The target is an interleukin family protein from Muroidea, possibly a single domain of it: MKAQCASRWLLGMVFVLCSVHIYSLRRCLVSVDMRLLEKSFQEIRRTLQTKDTFKNVTILSTLENLRSIKPVDVCCVTNNLLTFYRDRVFKDHQETSLEVVRRISRIANSFLHMQKTLEQCVHRQCHCSQEATNATRTIHDNYNQLEVSSAALKSLGELNIFLAWIDRNHQETSAT

The starting binder is a nanobody, numbered sequentially along its chain: EVQLVESGGGLVQAGGSLRLSCVASGIKVESSILAWYRQPPGNERDWVATIQGSRTLYADSVKGRFTVSRDNAKNTLYLQMNSLEPEDTATYYCWDLRQVIWGQGTLVTVSS

Backbone model:
């Protein structure tokens, strides 16, 4: 692995450890097949978004505004959102079309894999800034404002927001 | 605590049959969305079948050969596999969609 720290001889500096840590976090999910995830979502996107009657609300609203999120928070936000989908959205949805349910199941399995990959890659817990914590808390607050099955449906329909965010923040780019 | 425990795997000749079981605890299979997946050696897990209530859905590769069912009294999910082919060789996993949890898996080997 090429590290940002190759140009410096600085023993014990927090800056060096932070730079290597940030670079590793960005590469942790490179092996995740985002095309398969996107395909599974696109096949159900219209069905989910057509049923959403709360179009004036965006549950993942703070994620769209986190374009300026610091790289050190990427692990924390990613893990928190994967947990949010695992513990709330996938448990709460009331979809009855078995084909839609099958696609949701594929997405849920991929999220479990991503979370395990992230944990193995970073060797330890992620750290959240107050800004990242507040952004995540706002997502939970938005979710709690709606009836639980409506919130779950809406959160599933907003997967394009989360998947785009993962792709932007975790996939290897030419800028590495 | 939710647990899924698969059993019933083994070695079977091509054309044979096998029935897999997935015993659940901490959930009721009657009200759960459950699926079978399989992982062929050296490959990723592939979806096989899903059951929700009385409704079932199957992967094209197993339609007509595999049947998913459950016994609510035993809290157990089943996969009946008929007309087995060597390409069905895999570790088979039980999956709960809402709990986002796997069983431990049971190995099925289909010999030529």
């Amino acid at each position: 692995m090429k590290a940002q720290c190759a140009s410096r001889w600085l023993l014990g500096m927090v800056f060096v450890l932070c730079s290597v840590h940030i670079y590793s976090l960005r590469r942790c999910l490179v092996s995740v097949d985002m095309r398969l995830l996107e395909k599974s979502f696109q096949e159900i996107r219209r069905t989910l978004q057509t049923k959403d009657t709360f179009k004036n609300v965006t549950i993942l609203s703070t994620l769209e505004n986190l374009r300026s999120i610091k790289p050190v928070d990427v692990c924390c936000v990613t893990n928190n959102l994967l947990t949010f989908y695992r513990d709330r959205v996938f448990k709460d949805h009331q979809e009855t079309s078995l084909e839609v349910v099958r696609r949701i199941s594929r997405i849920a399995n991929s999220f479990l894999h991503m979370q395990k990959t992230l944990e193995q890659c970073v060797h330890r817990q992620c750290h959240c800034s107050q800004e990242a914590t507040n952004a995540t808390r706002t997502i939970h607050d938005n979710y709690n404002q709606l009836e639980v099955s409506s919130a779950a449906l809406k959160s599933l329909g907003e997967l394009n927001i989360f998947l785009a965010w993962i792709d932007r923040n975790h996939q290897e780019t030419s800028a590495t | 605590e939710v647990q899924l425990v698969e059993s019933g795997g083994g070695l079977v000749q091509a054309g044979g049959s096998l029935r897999l079981s997935c015993v659940a605890s901490g959930i009721k299979v009657e009200s759960s969305i459950l699926a079978w997946y399989r992982q062929p050696p050296g490959n990723e897990r592939d979806w096989v079948a899903t059951i929700q209530g009385s409704r079932t859905l199957y992967a094209d590769s197993v339609k007509g050969r595999f049947t998913v069912s459950r016994d609510n009294a035993k809290n157990t999910l089943y996969l009946q596999m008929n007309s087995l082919e060597p390409e069905d060789t895999a570790t088979y996993y039980c999956w709960d969609l809402r709990q986002v949890i796997w069983g431990q898996g049971t190995l099925v080997t289909v010999s030529s």

Every structure and every change in binding described here is predicted, not measured.

## Mutant 1: Trp95Pro/Arg98Gln

Both swaps fall in the binder's CDR3 loop. Trp95 hydrogen-bonds to target Ser105 and lies against Ala108, Asn109 and Leu112 on the same helix. Binder Arg98 touches target Phe90 and Lys91 and hydrogen-bonds to the His93 backbone.

The predicted effect is strongly negative, and the starting sequence remains the working design. The mutant cannot be placed reliably on the target. Proline lacks tryptophan's broad ring and hydrogen-bond donor, and glutamine has less reach than arginine, so either swap could be responsible.

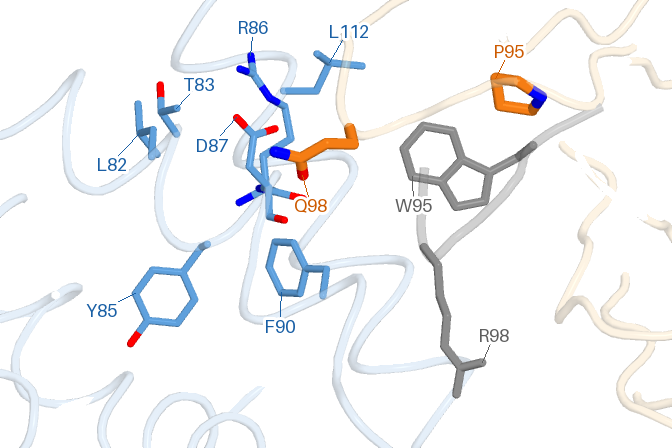
Trp95Pro/Arg98Gln overlaid on the earlier pose near target Arg86, Phe90 and Leu112, with old side chains gray, new ones orange and target residues blue. Here and below, any dashes link polar atoms that lie close in one sampled model; the description keeps to bonds found in a majority of the models.

## Mutant 2: Ile33Arg/Arg55Ala

Ile33, in CDR1, rests on target Val101. Arg55, in CDR2, touches target Leu98 and hydrogen-bonds to the Thr96 backbone.

This pair is expected to reduce affinity sharply and is dropped. No dependable complex emerges. Plausibly, arginine brings bulk and charge to a hydrophobic contact, while alanine gives up the backbone bond.

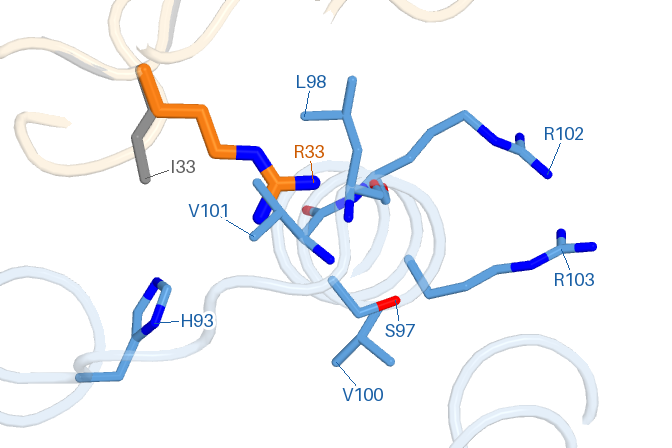
Ile33Arg overlaid on the earlier pose, near target Leu98, Val101 and Arg102.

## Mutant 3: Thr56Val/Tyr58Ser

In CDR2, Thr56 only grazes target Leu98, and Tyr58 makes no lasting contact.

By the model, this mutant is more likely to bind, and it becomes the working design. Val56 still just brushes the target, and Ser58 finds no steady partner. Binder Leu57 loses contact with target Arg102, as does binder Trp95 with target Leu112. The contacts do not explain the gain.

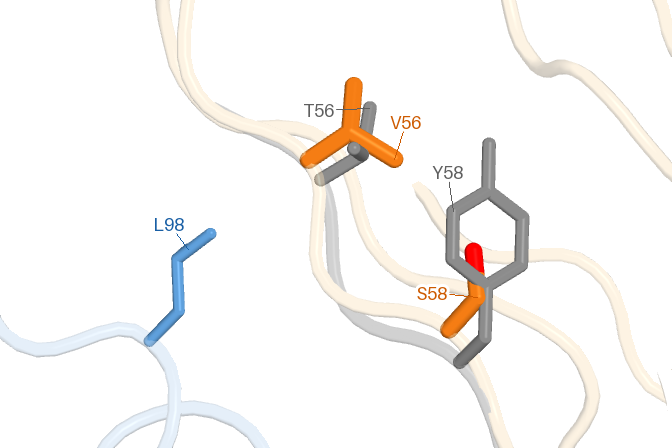
Thr56Val/Tyr58Ser, shown with target Leu98.

## Mutant 4: Leu97Ala/Arg98Ser

CDR3's Leu97 sits against target His93, Ile104 and Ser105. Its neighbor Arg98 meets target Phe90, Lys91 and the His93 backbone.

Predicted affinity falls steeply, so neither swap is kept. The model settles on no clear binding position. Shortening both side chains probably strips away hydrophobic surface along with the reach to the target backbone.

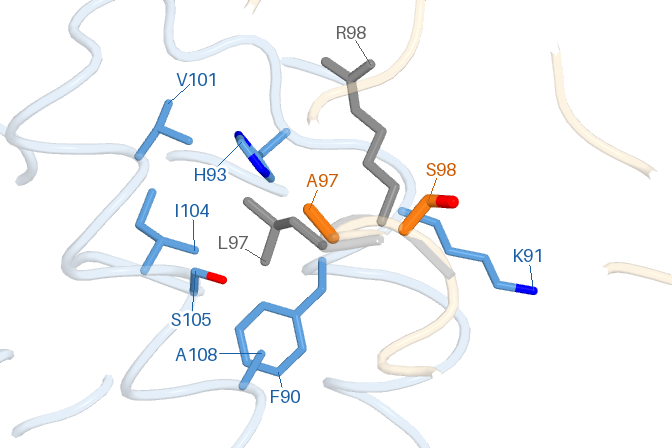
Leu97Ala/Arg98Ser overlaid on the earlier pose, near target Phe90, Lys91, His93 and Ile104.

## Mutant 5: Leu57Phe/Val100Leu

Leu57, in CDR2, touches target Leu98 and Glu99. Val100, in CDR3, nestles among target Arg86, Phe90, Ala108 and Leu112.

The model finds this mutant far less likely to bind, and the working design stands. There is no trustworthy structure to inspect. Both replacements remain hydrophobic, which suggests a problem of size or shape at one or both sites.

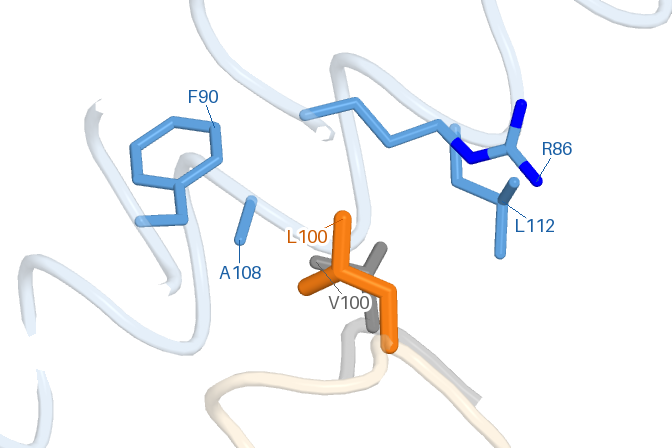
Val100Leu among target Arg86, Phe90, Ala108 and Leu112.

## Mutant 6: Leu57Ile/Leu97Phe

Binder Leu57 starts against target Leu98 and Glu99, and binder Leu97 against target His93, Ile104 and Ser105.

The predicted effect is negative, and the pair is set aside. Ile57 keeps target Leu98 but trades Glu99 for Arg102, while Phe97 adds target Val101 to leucine's contacts. Binder Trp95 regains target Leu112, but binder Gln52 loses its hydrogen bond to the target's Glu95 backbone. The new shapes may shift how the binder sits, so added contacts need not mean a better fit.

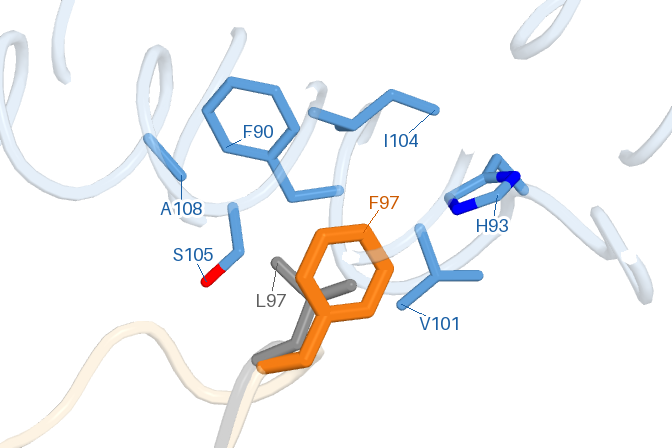
Leu97Phe with target His93, Val101, Ile104 and Ser105.

## Mutant 7: Lys28Ser/Gln52Leu

Lys28, in CDR1, has no stable partner on the target. Gln52, in CDR2, hydrogen-bonds to the backbone of Glu95 in a target loop.

These swaps are expected to enhance affinity greatly, and both enter the working design. Leu52 gives up the hydrogen bond and leans on target Thr96. Ser28 makes no steady contact, and binder Arg98 slips off target Phe90. Leucine may suit this spot because it can be buried without the cost of pulling water from an amide. That makes it the likelier contributor, though the swaps are not tested apart.

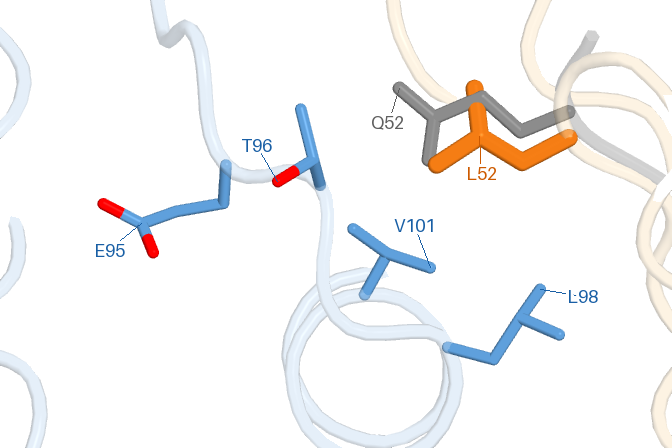
Gln52Leu beside target Glu95, Thr96, Leu98 and Val101.

## Mutant 8: Ile33Tyr/Arg98Asp

Binder Ile33 covers target Val101, while binder Arg98 touches target Lys91 and bonds to the His93 backbone.

A large drop in affinity is predicted, and the mutant is discarded. Its placement is uncertain. Tyrosine may be too bulky for isoleucine's site, and the short, negative aspartate side chain cannot donate a hydrogen bond as arginine's can.

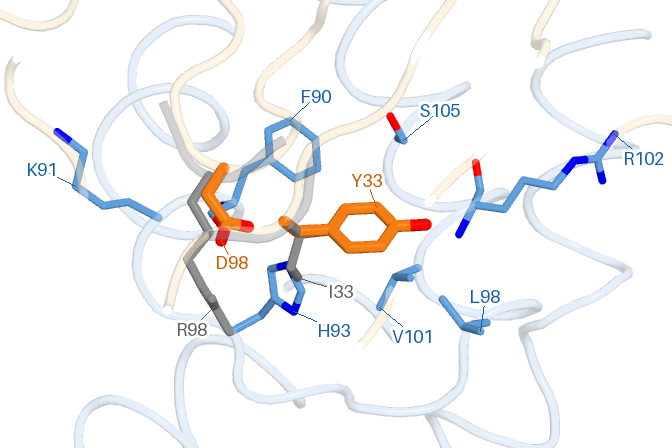
Ile33Tyr/Arg98Asp overlaid on the earlier pose, near target Lys91, His93 and Val101.

## Mutant 9: Ser31Lys/Val56Thr

Ser31, in CDR1, has no persistent target contact. Val56, in CDR2, skims target Leu98 and here reverts to the original threonine.

The predicted effect is positive, so both swaps carry forward. Lys31 gains no steady contact, Thr56 remains at the fringe, and binder Val100 loses target Ala108. Nothing in these contacts accounts for the improvement, though it suggests that valine is not needed at position 56.

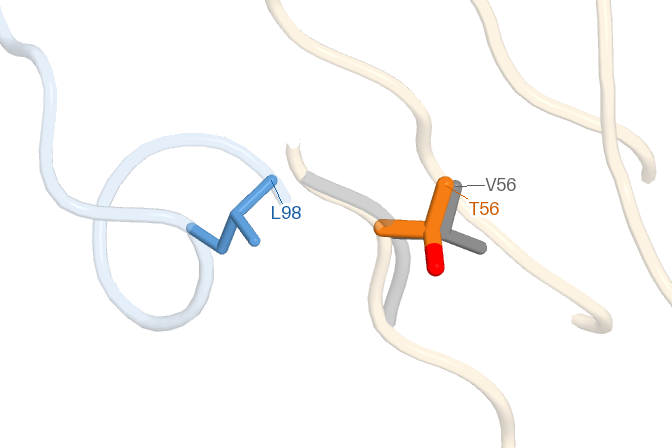
Val56Thr next to target Leu98.

## Mutant 10: Thr56Asn/Leu97Phe

Binder Thr56 lightly touches target Leu98, and binder Leu97 now rests on target Ile104 and Ser105.

Binding becomes much less likely, by the model, and the working design is unchanged. Asn56 has no lasting contact, while Phe97 meets target Val101 and Ser105 but leaves Ile104. Hydrogen bonds disappear between binder Tyr37 and target Asn109, the binder's Arg45 backbone and target Arg106, and binder Arg55 and the target's Thr96 backbone. Together with mutant 6, this hints that a ring at 97 disturbs the wider interface, although asparagine may share the blame.

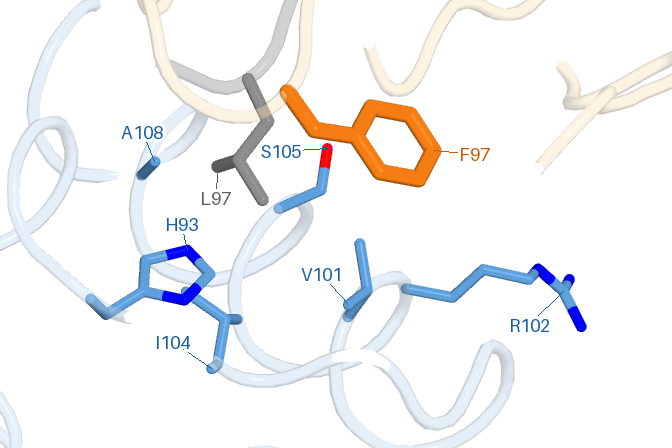
Leu97Phe near target Val101, Ile104 and Ser105.

## Mutant 11: Leu52Val/Val100Ile

In the working design, Leu52 spans target Thr96 and Val101. Binder Val100 contacts target Arg86, Phe90 and Leu112.

The pair is expected to reduce affinity severely and is not kept. No convincing arrangement is found, although each side chain changes by only one carbon. Valine may fall short at 52, or isoleucine may crowd the site at 100, as leucine possibly does in mutant 5.

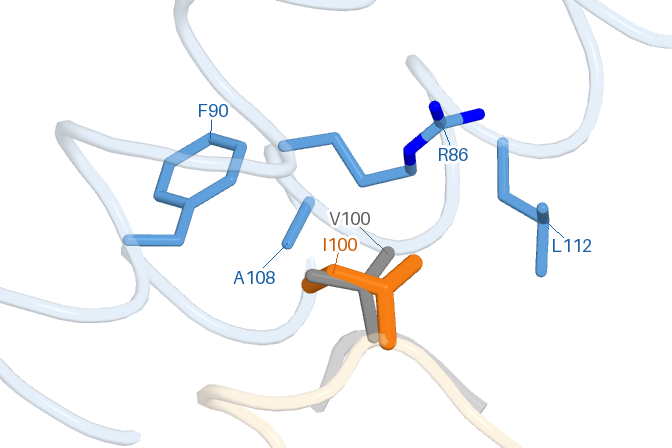
Val100Ile among target Arg86, Phe90, Ala108 and Leu112.

## Mutant 12: Ile33Trp/Arg98Thr

Binder Ile33 lies on target Val101. Binder Arg98 now hydrogen-bonds to the backbones of target Lys91 and His93 and also leans against Lys91.

The computed effect is heavily negative, so the working design stays. With no reliable complex, the explanation is tentative: tryptophan is another oversized replacement at 33, and threonine is probably too short to reproduce arginine's bonds.

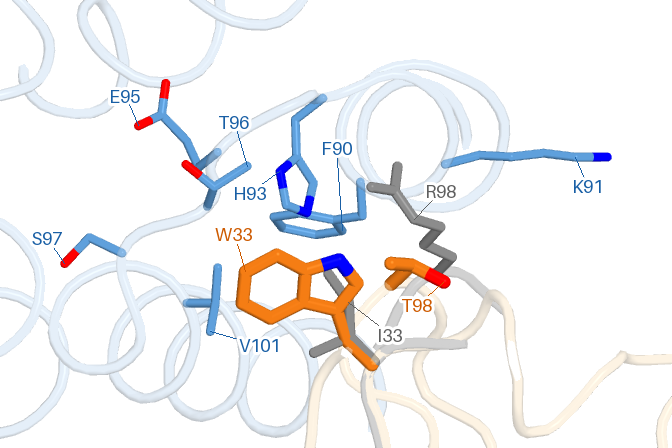
Ile33Trp/Arg98Thr overlaid on the earlier pose, near target Lys91, His93 and Val101.

## Mutant 13: Trp95Leu/Val100Tyr

Within CDR3, Trp95 bonds to target Ser105 and lies along Ser105, Ala108 and Asn109. Binder Val100 meets target Arg86, Phe90 and Leu112.

This mutant is far less likely to bind, by the model, and is rejected. Its contacts cannot be read with confidence. Leucine offers neither tryptophan's flat face nor its ring NH, and tyrosine probably overfills valine's space.

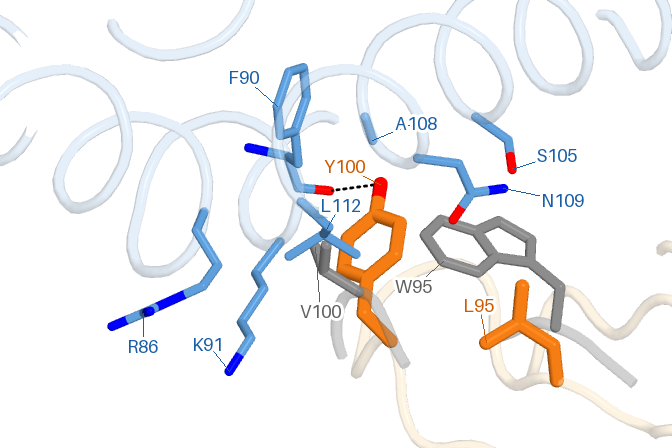
Trp95Leu/Val100Tyr with target Phe90, Ser105, Asn109 and Leu112.

## Mutant 14: Arg55Lys/Arg98Gly

Both binder arginines bond to the target backbone, Arg55 at Thr96 and Arg98 at Lys91 and His93. Arg55 also touches target Leu98.

Expected affinity is greatly reduced, and both arginines stay. The model yields no settled complex. Lysine preserves the charge but not arginine's forked hydrogen-bonding tip, while glycine removes the side chain and may loosen CDR3. Either change could account for the loss.

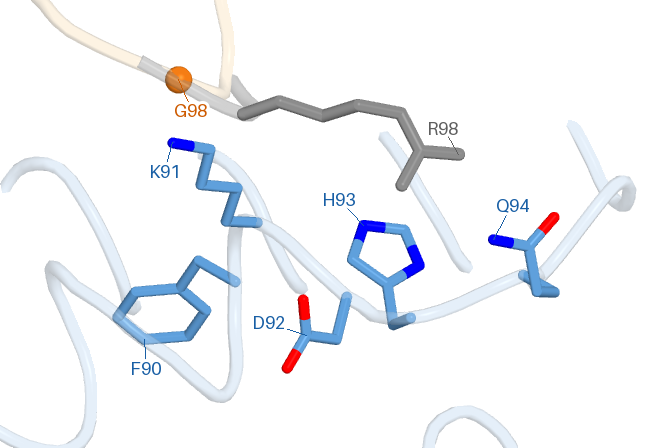
Arg98Gly overlaid on the earlier pose, beside target Phe90 through Gln94.

## Mutant 15: Leu52Ala/Leu97Ala

Binder Leu52 covers target Thr96 and Val101, and binder Leu97 covers target Ile104 and Ser105.

The predicted effect is very negative, and the leucines are retained. Ala52 only brushes target Leu98, and Ala97 scarcely reaches target Phe90, Ser105 and Ala108. Binder Arg98 regains target Phe90, binder Val100 regains target Ala108, and binder Trp102 bonds to target Asn109. However, binder Tyr37, Arg45 and Trp95 lose their hydrogen bonds to the target. The alanines probably leave gaps that this rearrangement cannot make up for.

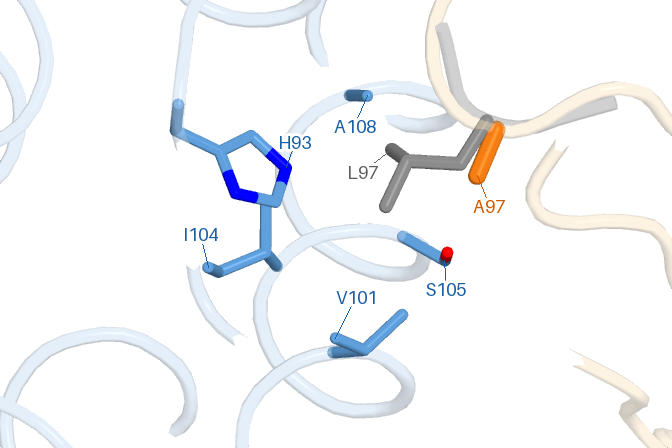
Leu97Ala near target Ile104, Ser105 and Ala108.

## What this target wants

The best design overall is mutant 9: EVQLVESGGGLVQAGGSLRLSCVASGISVEKSILAWYRQPPGNERDWVATILGSRTLSADSVKGRFTVSRDNAKNTLYLQMNSLEPEDTATYYCWDLRQVIWGQGTLVTVSS

It carries Lys28Ser/Ser31Lys/Gln52Leu/Tyr58Ser. Its complex is modelled with confidence, and it is predicted to be far more likely to bind than the starting nanobody.

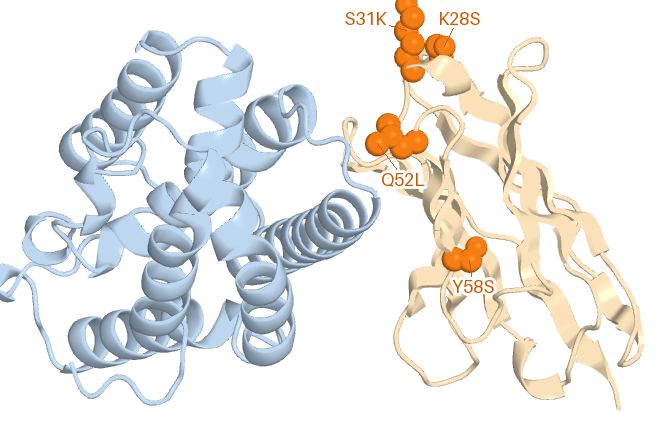
The final complex, with the target pale blue, the binder pale orange and side chains that differ from the start as orange spheres.

The predictions favor closely fitted aliphatic side chains on the binder: Ile33 on target Val101, Leu52 on Thr96 and Val101, Leu57 on Leu98 and Glu99, Leu97 on Ile104 and Ser105, and Val100 among Arg86, Phe90 and Leu112. Of these, only Leu52 is new, and it arrives with the largest predicted gain.

They also favor keeping binder Trp95, whose ring both covers the target helix and bonds to Ser105, and the long hydrogen-bond donors Arg55 and Arg98, which reach the target backbone in and beside its loop. The binder's framework contributes too, with Tyr37 and Trp102 at target Asn109, Trp47 at Arg102, and the Arg45 backbone at Arg106.

The model disfavors mutants with larger residues at binder positions 33 or 100, shorter ones at 52 or 98, alanine or phenylalanine at 97, or the replacements tried at 55, 57 and 95. Because every swap comes paired, these preferences remain inferences. Each predicted improvement leaves the starting interface's main residues in place and changes those around them.